# Designing a minibinder against an HNH endonuclease family protein

The target is an HNH endonuclease family protein: MVPLQQQVLRTDASGMPLEWIDYQQAVRLYHGGQVAYTCGSLLYRVRGGISARTGCRSVVEVNSIVATHGTNRALHKGYVPPLNNGTLFRRDAHMCLYCGSHFPAHDLSRDHVTPLSQQGEDSWTNVVTACKRCNNHKAGRTPEQAGMQLLAIPFRPTHAEYVYLKGRRVLADQMDFLQAHFPRSSPLRDRLRQSRGSADYGNTEQSAPSL

The starting binder is: QKEEEREREIERIMRKRRKIMKKMREAWEERGMDEDQRERAYEAFFPIFRGQIKKVSPDLSDEEIFELFMEVLQ

Backbone model:
């Protein structure tokens, strides 16, 4: 069951990450002649129907990484990934950046470091993940005005980082590939090192360790 | 004899990498990527290449495998 939902990492022909696709989307790319090359581990061997052209049953090998022809508009200068709470909480590892505790998503909120009421923007560099208690305590003030300290500087993800944040069950080869595209200073690099040492991160029934 | 088989299999891996590299170079030129962008894009494939080589020749060091990998880039 789980292998059937394993996502495939799509790249362009230059090797730049683009998006996650399911195996049905990957098969359509193969049949449409859009695949430039493939690499990584073999995930699935898919048998199709009998080809009208050859009279033979088609077989498509779906690898963990598939490079496709075409341009990638997300790689153009000035691109900013869409801001949404799901990826925001993932950027911050579901940790409140004021108290340092981890929470399930329903106990988390988007906090504007400089509040909107004080001309703050709704942007990646001005939002952090905060538990509801810390967000309510801060109210319409800056952390300094509220006597609170921000535990990390909010950052804007690059496209490769954003693709990683959207991923589900990212395989080791997919993770290594994406990480190579992160900035050297990416905050996600430290988290990836720790994540490889932990199999059970993200259990909402247990208190998360302070990191 | 076994060494000859290992060398043939490594050569097959290198040949496949060269074919991919040709397609990558065409895309790099089309997009006007600079040298740093090209090197980063290529190096992202090293862990996959390493895994392929280690299956055939587990005794090769990471340094030796990286040298083979970088030969294709040049």
């Amino acid at each position: 069951m789980v292998p059937l939902q394993q996502q495939v990492l799509r790249t362009d022909a230059s090797g730049m990450p683009l998006e996650w696709i399911d195996y049905q989307q990957a098969v359509r790319l193969y049949h449409g002649g859009q695949v430039a090359y493939t690499c990584g581990s073999l995930l699935y061997r898919v048998r199709g129907g009998i080809s009208a052209r050859t009279g033979c049953r088609s077989v498509v090998e779906v690898n963990s990484i598939v490079a496709t022809h075409g341009t990638n508009r997300a790689l153009h200068k000035g691109y900013v990934p869409p801001l949404n709470n799901g990826t925001l909480f993932r950027r911050d590892a579901h940790m409140c950046l004021y108290c340092g505790s981890h929470f399930p998503a329903h106990d988390l909120s988007r906090d504007h470091v400089t509040p909107l009421s004080q001309q703050g923007e709704d942007s990646w560099t001005n939002v952090v993940t905060a538990c509801k208690r810390c967000n309510n305590h801060k109210a319409g003030r800056t952390p300094e005005q509220a006597g609170m300290q921000l535990l990390a500087i909010p950052f804007r993800p690059t496209h490769a980082e954003y693709v990683y944040l959207k991923g589900r069950r990212v395989l080791a080869d997919q993770m290594d590939f994406l990480q190579a595209h992160f900035p050297r200073s990416s905050p996600l690099r430290d988290r990836l090192r720790q994540s490889r040492g932990s199999a059970d991160y993200g259990n909402t029934e247990q208190s998360a360790p302070s990191l | 004899q076994k060494e000859e088989e290992r060398e043939r299999e490594i050569e097959r891996i290198m040949r496949k990498r060269r074919k991919i590299m040709k397609k990558m170079r065409e895309a790099w030129e089309e997009r006007g990527m600079d040298e740093d962008q090209r090197e980063r894009a290529y190096e992202a494939f090293f862990p996959i290449f390493r895994g392929q080589i280690k299956k055939v020749s587990p005794d090769l060091s990471d340094e030796e495998i990286f040298e083979l990998f970088m030969e294709v880039l040049q």

Nobody has measured binding here; all structures and outcomes are computed predictions.

## The binder's second helix

Q: Imagine a variant that differs from the starting binder only by G51R. How would its affinity compare?

A: Predicted affinity is higher. Binder Gly51 has no lasting contact, whereas arginine reaches target Ala172 and Asp173. Nearby, binder Ile48 trades target Gly40 for Ile65 and Phe177. A long, positive side chain probably suits this acidic patch. The variant becomes the reference, the best design so far, on which the next changes are made.

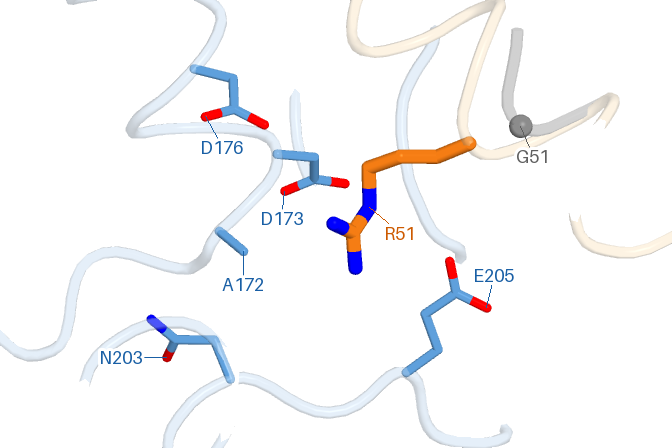
G51R beside target Ala172, Asp173 and Asp176, with the old side chain gray, the new one orange and target residues blue. Throughout, dashed lines are the polar contacts of just the one model drawn; the text counts only contacts that most of the models share.

Q: Is A44G+F45L+K55L a good or bad idea for binding?

A: Bad; predicted binding drops. Binder Ala44 rests on target Phe177 and His181, while glycine only grazes the surface. Binder Phe45 spans target Gly15, Tyr37, Cys39 and Phe177, but leucine keeps just Phe177. Removing binder Lys55 also ends a salt bridge to target Glu205. Any of these losses could contribute.

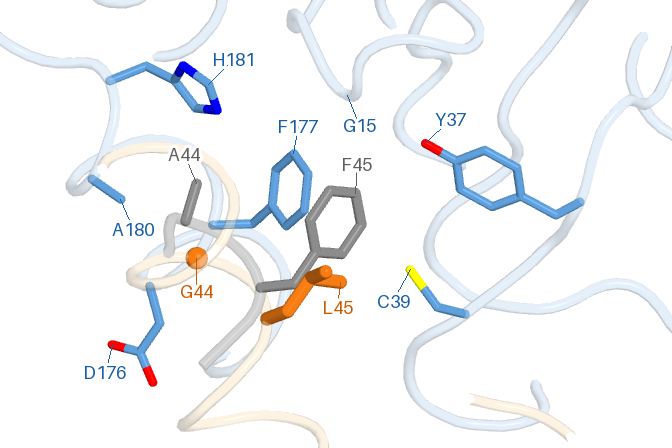
F45L and A44G near target Tyr37, Cys39, Phe177 and His181.

Q: Does Q37D damage binding?

A: It does; modelled binding suffers. Neither side chain at binder position 37 has a steady target contact, so the cause is unclear. Farther along the helix, binder Ala44, Phe45 and Ile48 each lose some packing.

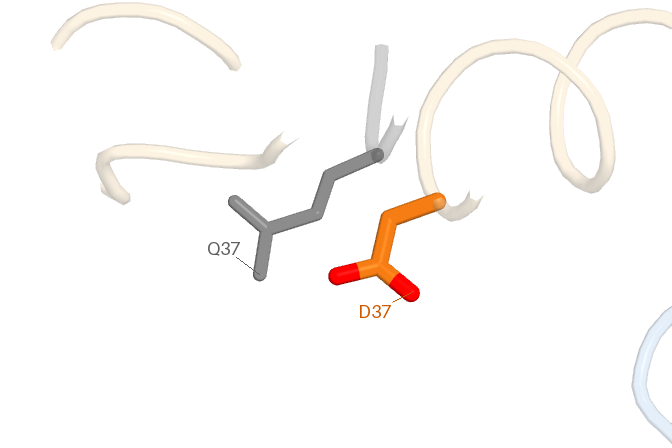
Q37D, with no target residue close enough to draw.

Q: With a budget only for variants that improve binding, does M33V+P47Q+I48L qualify?

A: It qualifies; predicted binding goes up. Binder Leu48 keeps isoleucine's contacts with target Cys39, Ile65 and Phe177 and adds Asp173. Binder Gln47 touches target Asp176 less than proline does, and loop position 33 still only brushes target Ser14. Leucine may fit better, and removing proline may steady the helix, but no change can be credited alone. All three enter the reference.

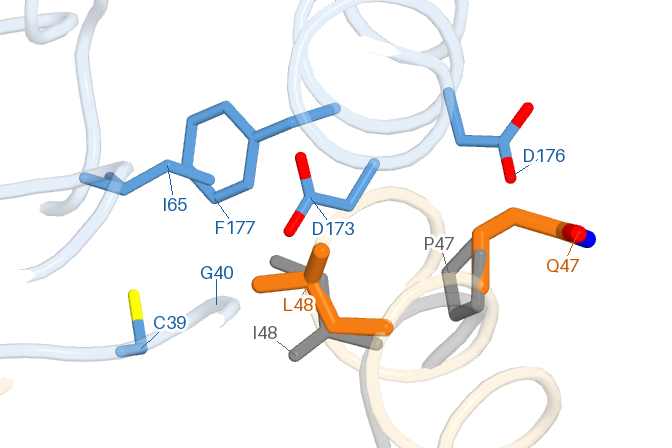
I48L and P47Q among target Cys39, Ile65, Asp173, Asp176 and Phe177.

Q: Does F45Y+R51H enhance binding?

A: No, it reduces predicted binding. Binder Tyr45 retains phenylalanine's packing, reaches target Gly15 and hydrogen-bonds to target Tyr37. However, binder Arg51 forms a salt bridge with target Asp176 in the reference, and the mostly neutral histidine offers a hydrogen bond instead. The lost charge may matter, though the changes are not separated.

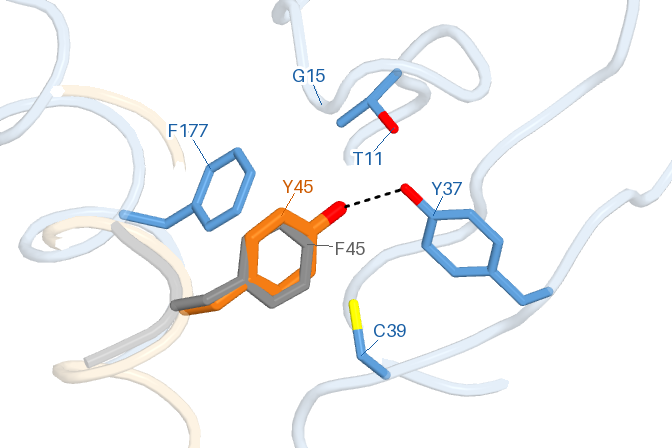
F45Y beside target Gly15, Tyr37, Cys39 and Phe177.

Q: How would affinity compare with the reference after A41S+Y42I+Q47Y?

A: Computed affinity is comparable. Binder Ser41 adds a hydrogen bond to the backbone of target Ser14, and binder Tyr47 lies against target Asp176 and Ala180. Position 42 stays out of contact. Losses at binder Met24 and Arg40 may offset the gains, and the reference stands.

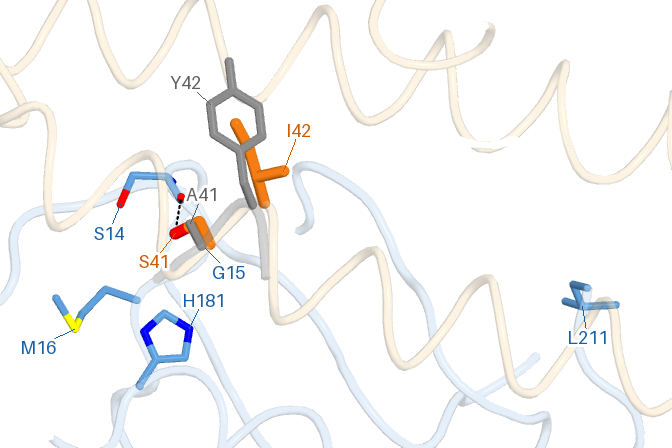
A41S and Y42I, shown with target Ser14, Gly15, Met16 and His181.

## The acidic patch and the periphery

Q: Is D59E a good or bad idea?

A: Neither, really; predicted binding holds steady. This binder loop position keeps its negative charge and has no lasting target contact either way.

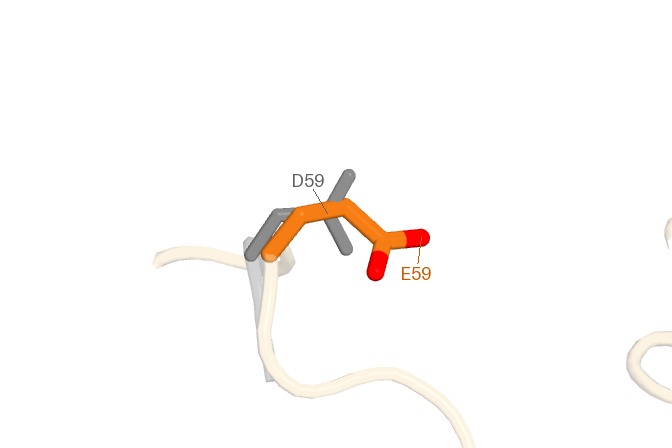
D59E, with no target residue within drawing range.

Q: Does R51K harm binding?

A: It does; modelled binding suffers. Binder Lys51 preserves both the packing on target Ala172 and Asp173 and the salt bridge to Asp176, though distant binder Ala27 loses target Ser14. The local contacts do not explain the drop. Arginine's longer reach and broad, flat charged group may fit better.

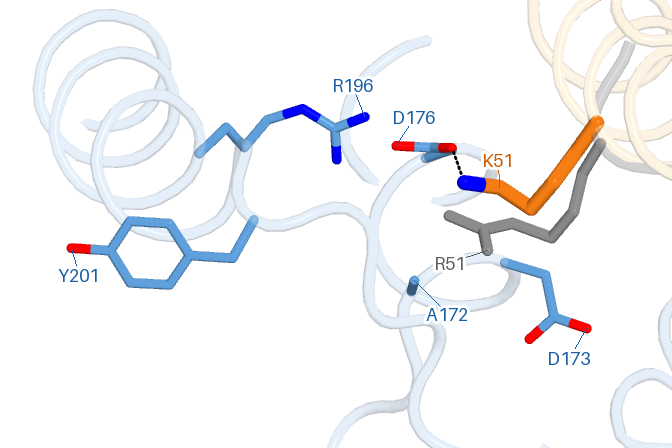
R51K near target Ala172, Asp173, Asp176 and Arg196.

Q: If only improvements are worth making, does R51Q qualify?

A: It doesn't; predicted binding goes down. Binder Gln51 still touches target Asp173, but loses Ala172 and replaces the Asp176 salt bridge with a hydrogen bond. Taken with lysine, this suggests that both charge and shape matter.

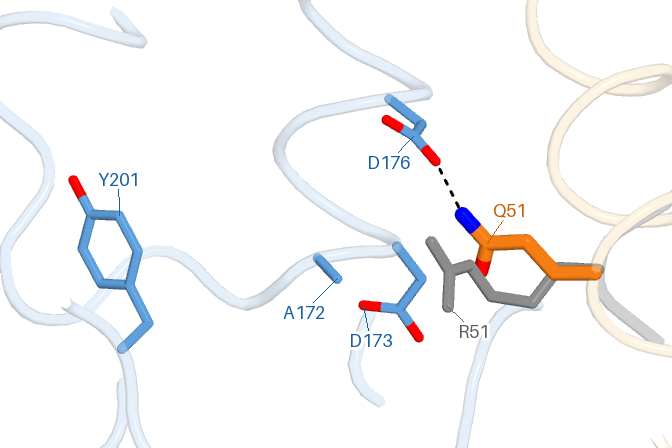
R51Q near target Ala172, Asp173 and Asp176.

Q: Does L73F enhance binding?

A: No, computed binding is essentially unaltered. In the binder's third helix, neither leucine nor the larger ring finds a steady partner on the target.

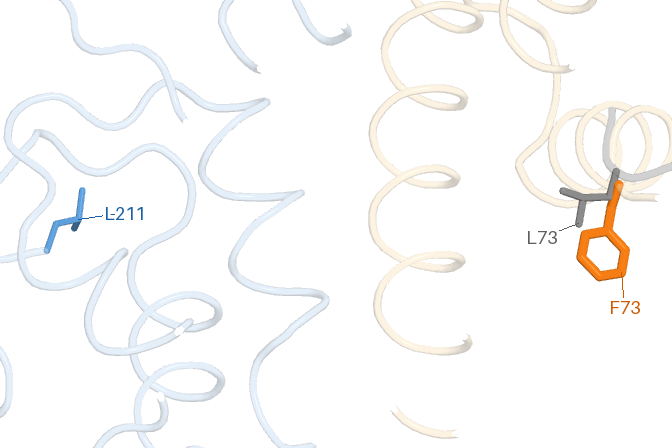
L73F with target Leu211.

Q: Imagine the reference with only Y42F changed. How would its affinity compare?

A: Predicted affinity is roughly unchanged. Binder position 42 makes no persistent target contact with or without the hydroxyl, which probably explains its tolerance.

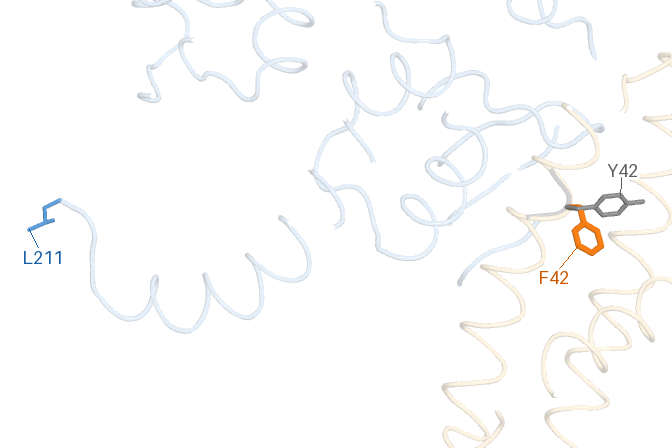
Y42F with target Leu211.

Q: What about V33K: good idea or bad?

A: Neither; modelled binding stays level. Lysine gives up binder Val33's faint touch on target Ser14, and packing rearranges a little around binder Trp28 and Phe45. This loop position seems to contribute little, and the reference keeps valine.

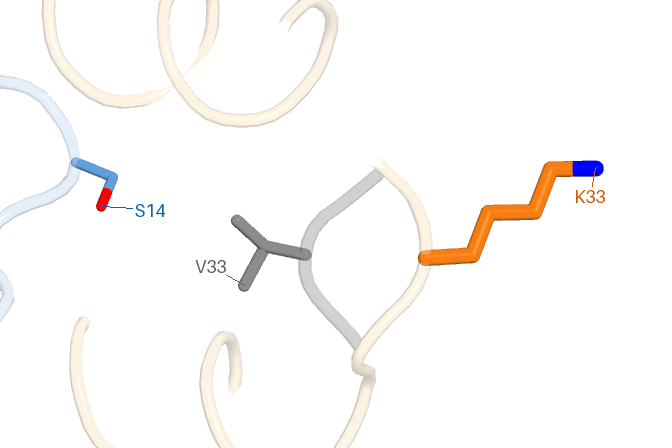
V33K beside target Ser14.

## The first helix and the hydrophobic patch

Q: Does A44I+R50L+F66M damage binding?

A: It does; predicted binding suffers badly. Binder Ala44 sits against target Phe177, whereas isoleucine meets Ala180 and His181 instead. The binder shifts, pulling its Ile20 and Lys23 off target Tyr37. Binder positions 50 and 66 have no steady target contact before or after. Crowding at 44 is plausible, but the other changes could disturb the binder's own fold.

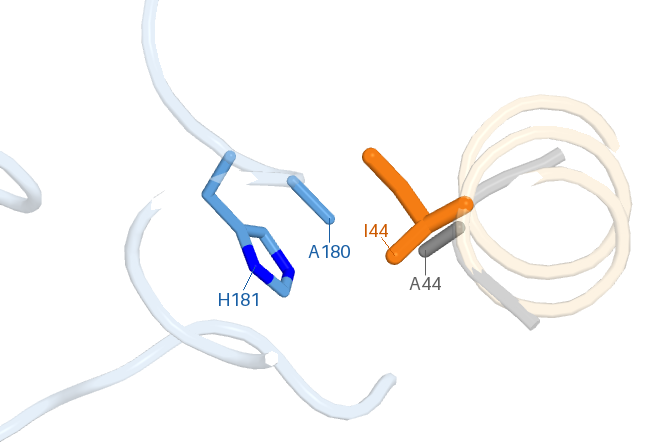
A44I in superposed binders, beside target Ala180 and His181.

Q: Does W28F+Q37D earn a place in a budget reserved for improvements?

A: It does; predicted binding goes up. In the binder's first helix, Phe28 packs against target Ser14 as tryptophan does, but without the hydrogen bond to its backbone. Binder position 37 touches target Met16 before and after. These contacts do not account for the gain. Q37D alone lowers predicted binding in an earlier reference, so W28F may be responsible, but the surroundings now differ. Both changes carry forward.

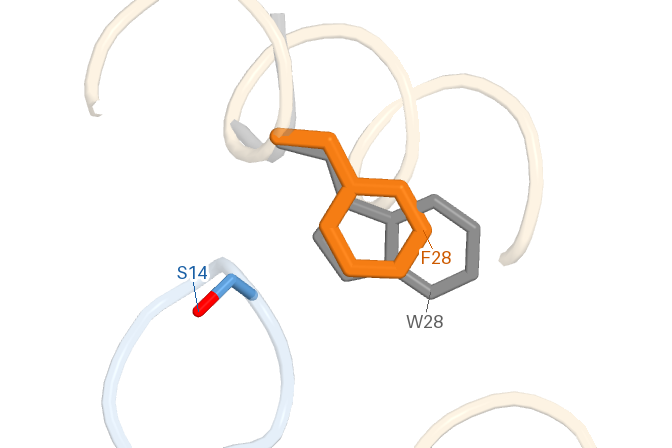
W28F beside target Ser14.

Q: Does V33L+L48R enhance binding?

A: No, it greatly reduces predicted binding, and no reliable bound arrangement emerges. In the reference, binder Val33 only skims target Ser14, while binder Leu48 nestles among target Cys39, Gly40, Ile65, Asp173 and Phe177. Forcing a long, charged side chain into that largely nonpolar site is the likelier cause, though this remains an inference.

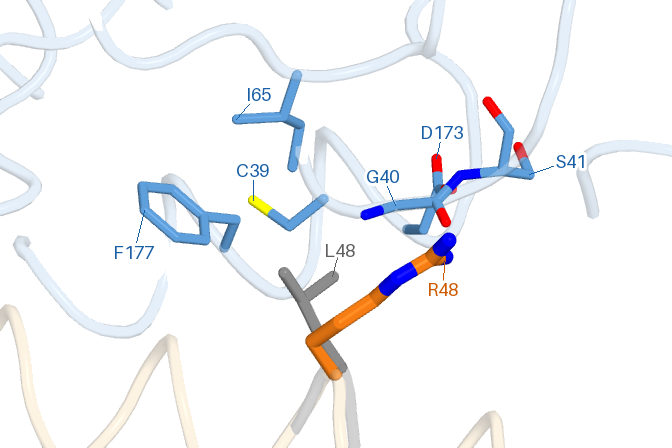
L48R laid onto the reference's pose, among target Cys39, Gly40, Ile65, Asp173 and Phe177.

Q: How would a variant carrying R31K+Q47F+L48F compare in affinity?

A: Computed affinity is far lower. Binder Lys31 keeps the salt bridge to target Asp12 but loses arginine's packing there, while bonding to the target's Gly70 backbone. Binder Phe47 settles on target Asp176 and Ala180, and binder Phe48 touches the same residues as leucine. The contacts leave the large drop unexplained; a rigid ring may be too bulky at 48.

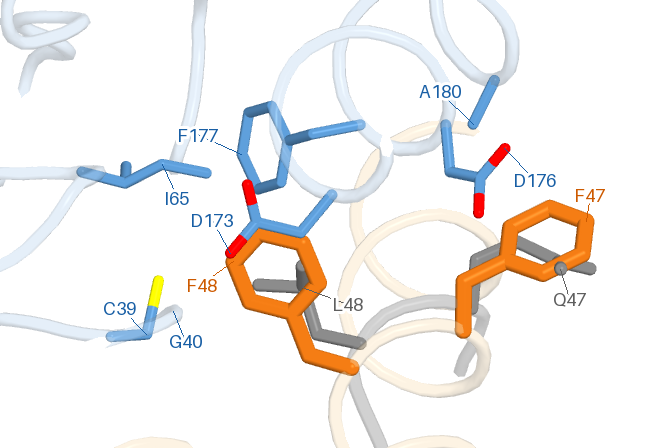
L48F and Q47F near target Cys39, Ile65, Asp176, Phe177 and Ala180.

Q: Is L48Q a good or bad idea for binding?

A: Bad; predicted binding falls sharply. Binder Gln48 hydrogen-bonds to the backbones of target Gly40 and Asp173, but gives up leucine's packing on Cys39, Gly40, Ile65 and Phe177. This lone change suggests that polar bonds cannot replace a well-fitted hydrophobic side chain here.

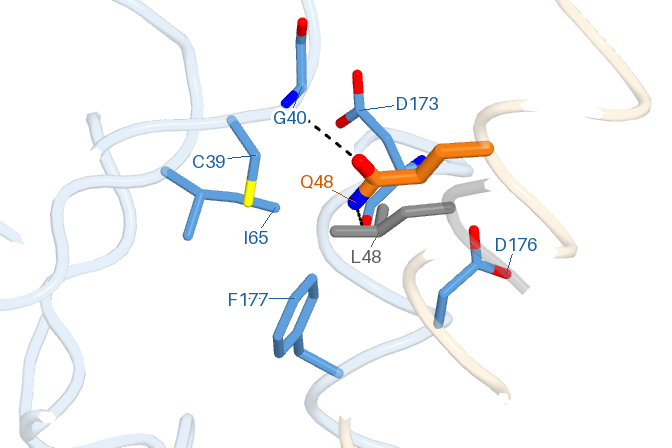
L48Q among target Cys39, Gly40, Ile65, Asp173 and Phe177.

Q: Does R31Q+D36E+A41S hurt binding?

A: It does; modelled binding suffers. Neutral binder Gln31 loses the salt bridge to target Asp12, and the binder shifts position. Binder Ser41 again bonds to the target's Ser14 backbone, while binder position 36 stays out of contact. The missing salt bridge is a reasonable suspect, but is not tested alone.

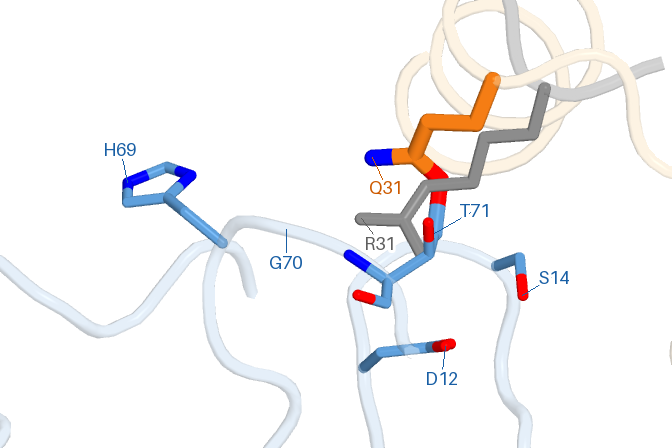
R31Q near target Asp12, Ser14 and Gly70.

## What this target wants

The best design carries W28F+M33V+Q37D+P47Q+I48L+G51R and is predicted to bind far better than the start, with a confidently modelled interface.

Its sequence is: QKEEEREREIERIMRKRRKIMKKMREAFEERGVDEDDRERAYEAFFQLFRRQIKKVSPDLSDEEIFELFMEVLQ

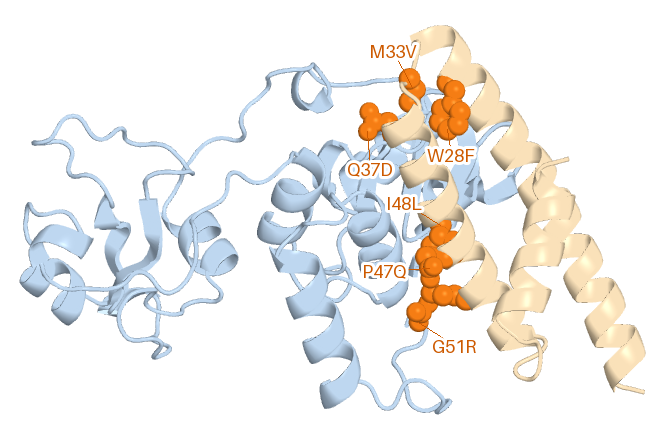
The final complex, with the target pale blue, the binder pale orange and side chains that differ from the start as orange spheres.

The predictions favor a hydrophobic center on the binder's second helix. Binder Leu48 fits among target Cys39, Ile65 and Phe177, binder Phe45 covers target Tyr37, Cys39 and Phe177, and the small binder Ala44 lies against target Phe177. Evidence for 44 and 45 comes only from combined changes.

Around that center, they favor arginine at binder position 51, facing target Asp173 and Asp176; even lysine falls short. Less certainly, they favor binder Arg31 opposite target Asp12. The first helix completes the interface, with binder Ile20 and Lys23 on target Tyr37, and binder Met24, Ala27 and Phe28 on target Ser14.

The predictions argue against glutamine at binder position 48, and probably against charge or an aromatic ring there. Resizing Ala44 or neutralizing Arg31 also looks risky. The substitutions tried alone at binder positions 33, 42, 59 and 73 make little predicted difference, and extra hydrogen bonds are no dependable substitute for a close fit.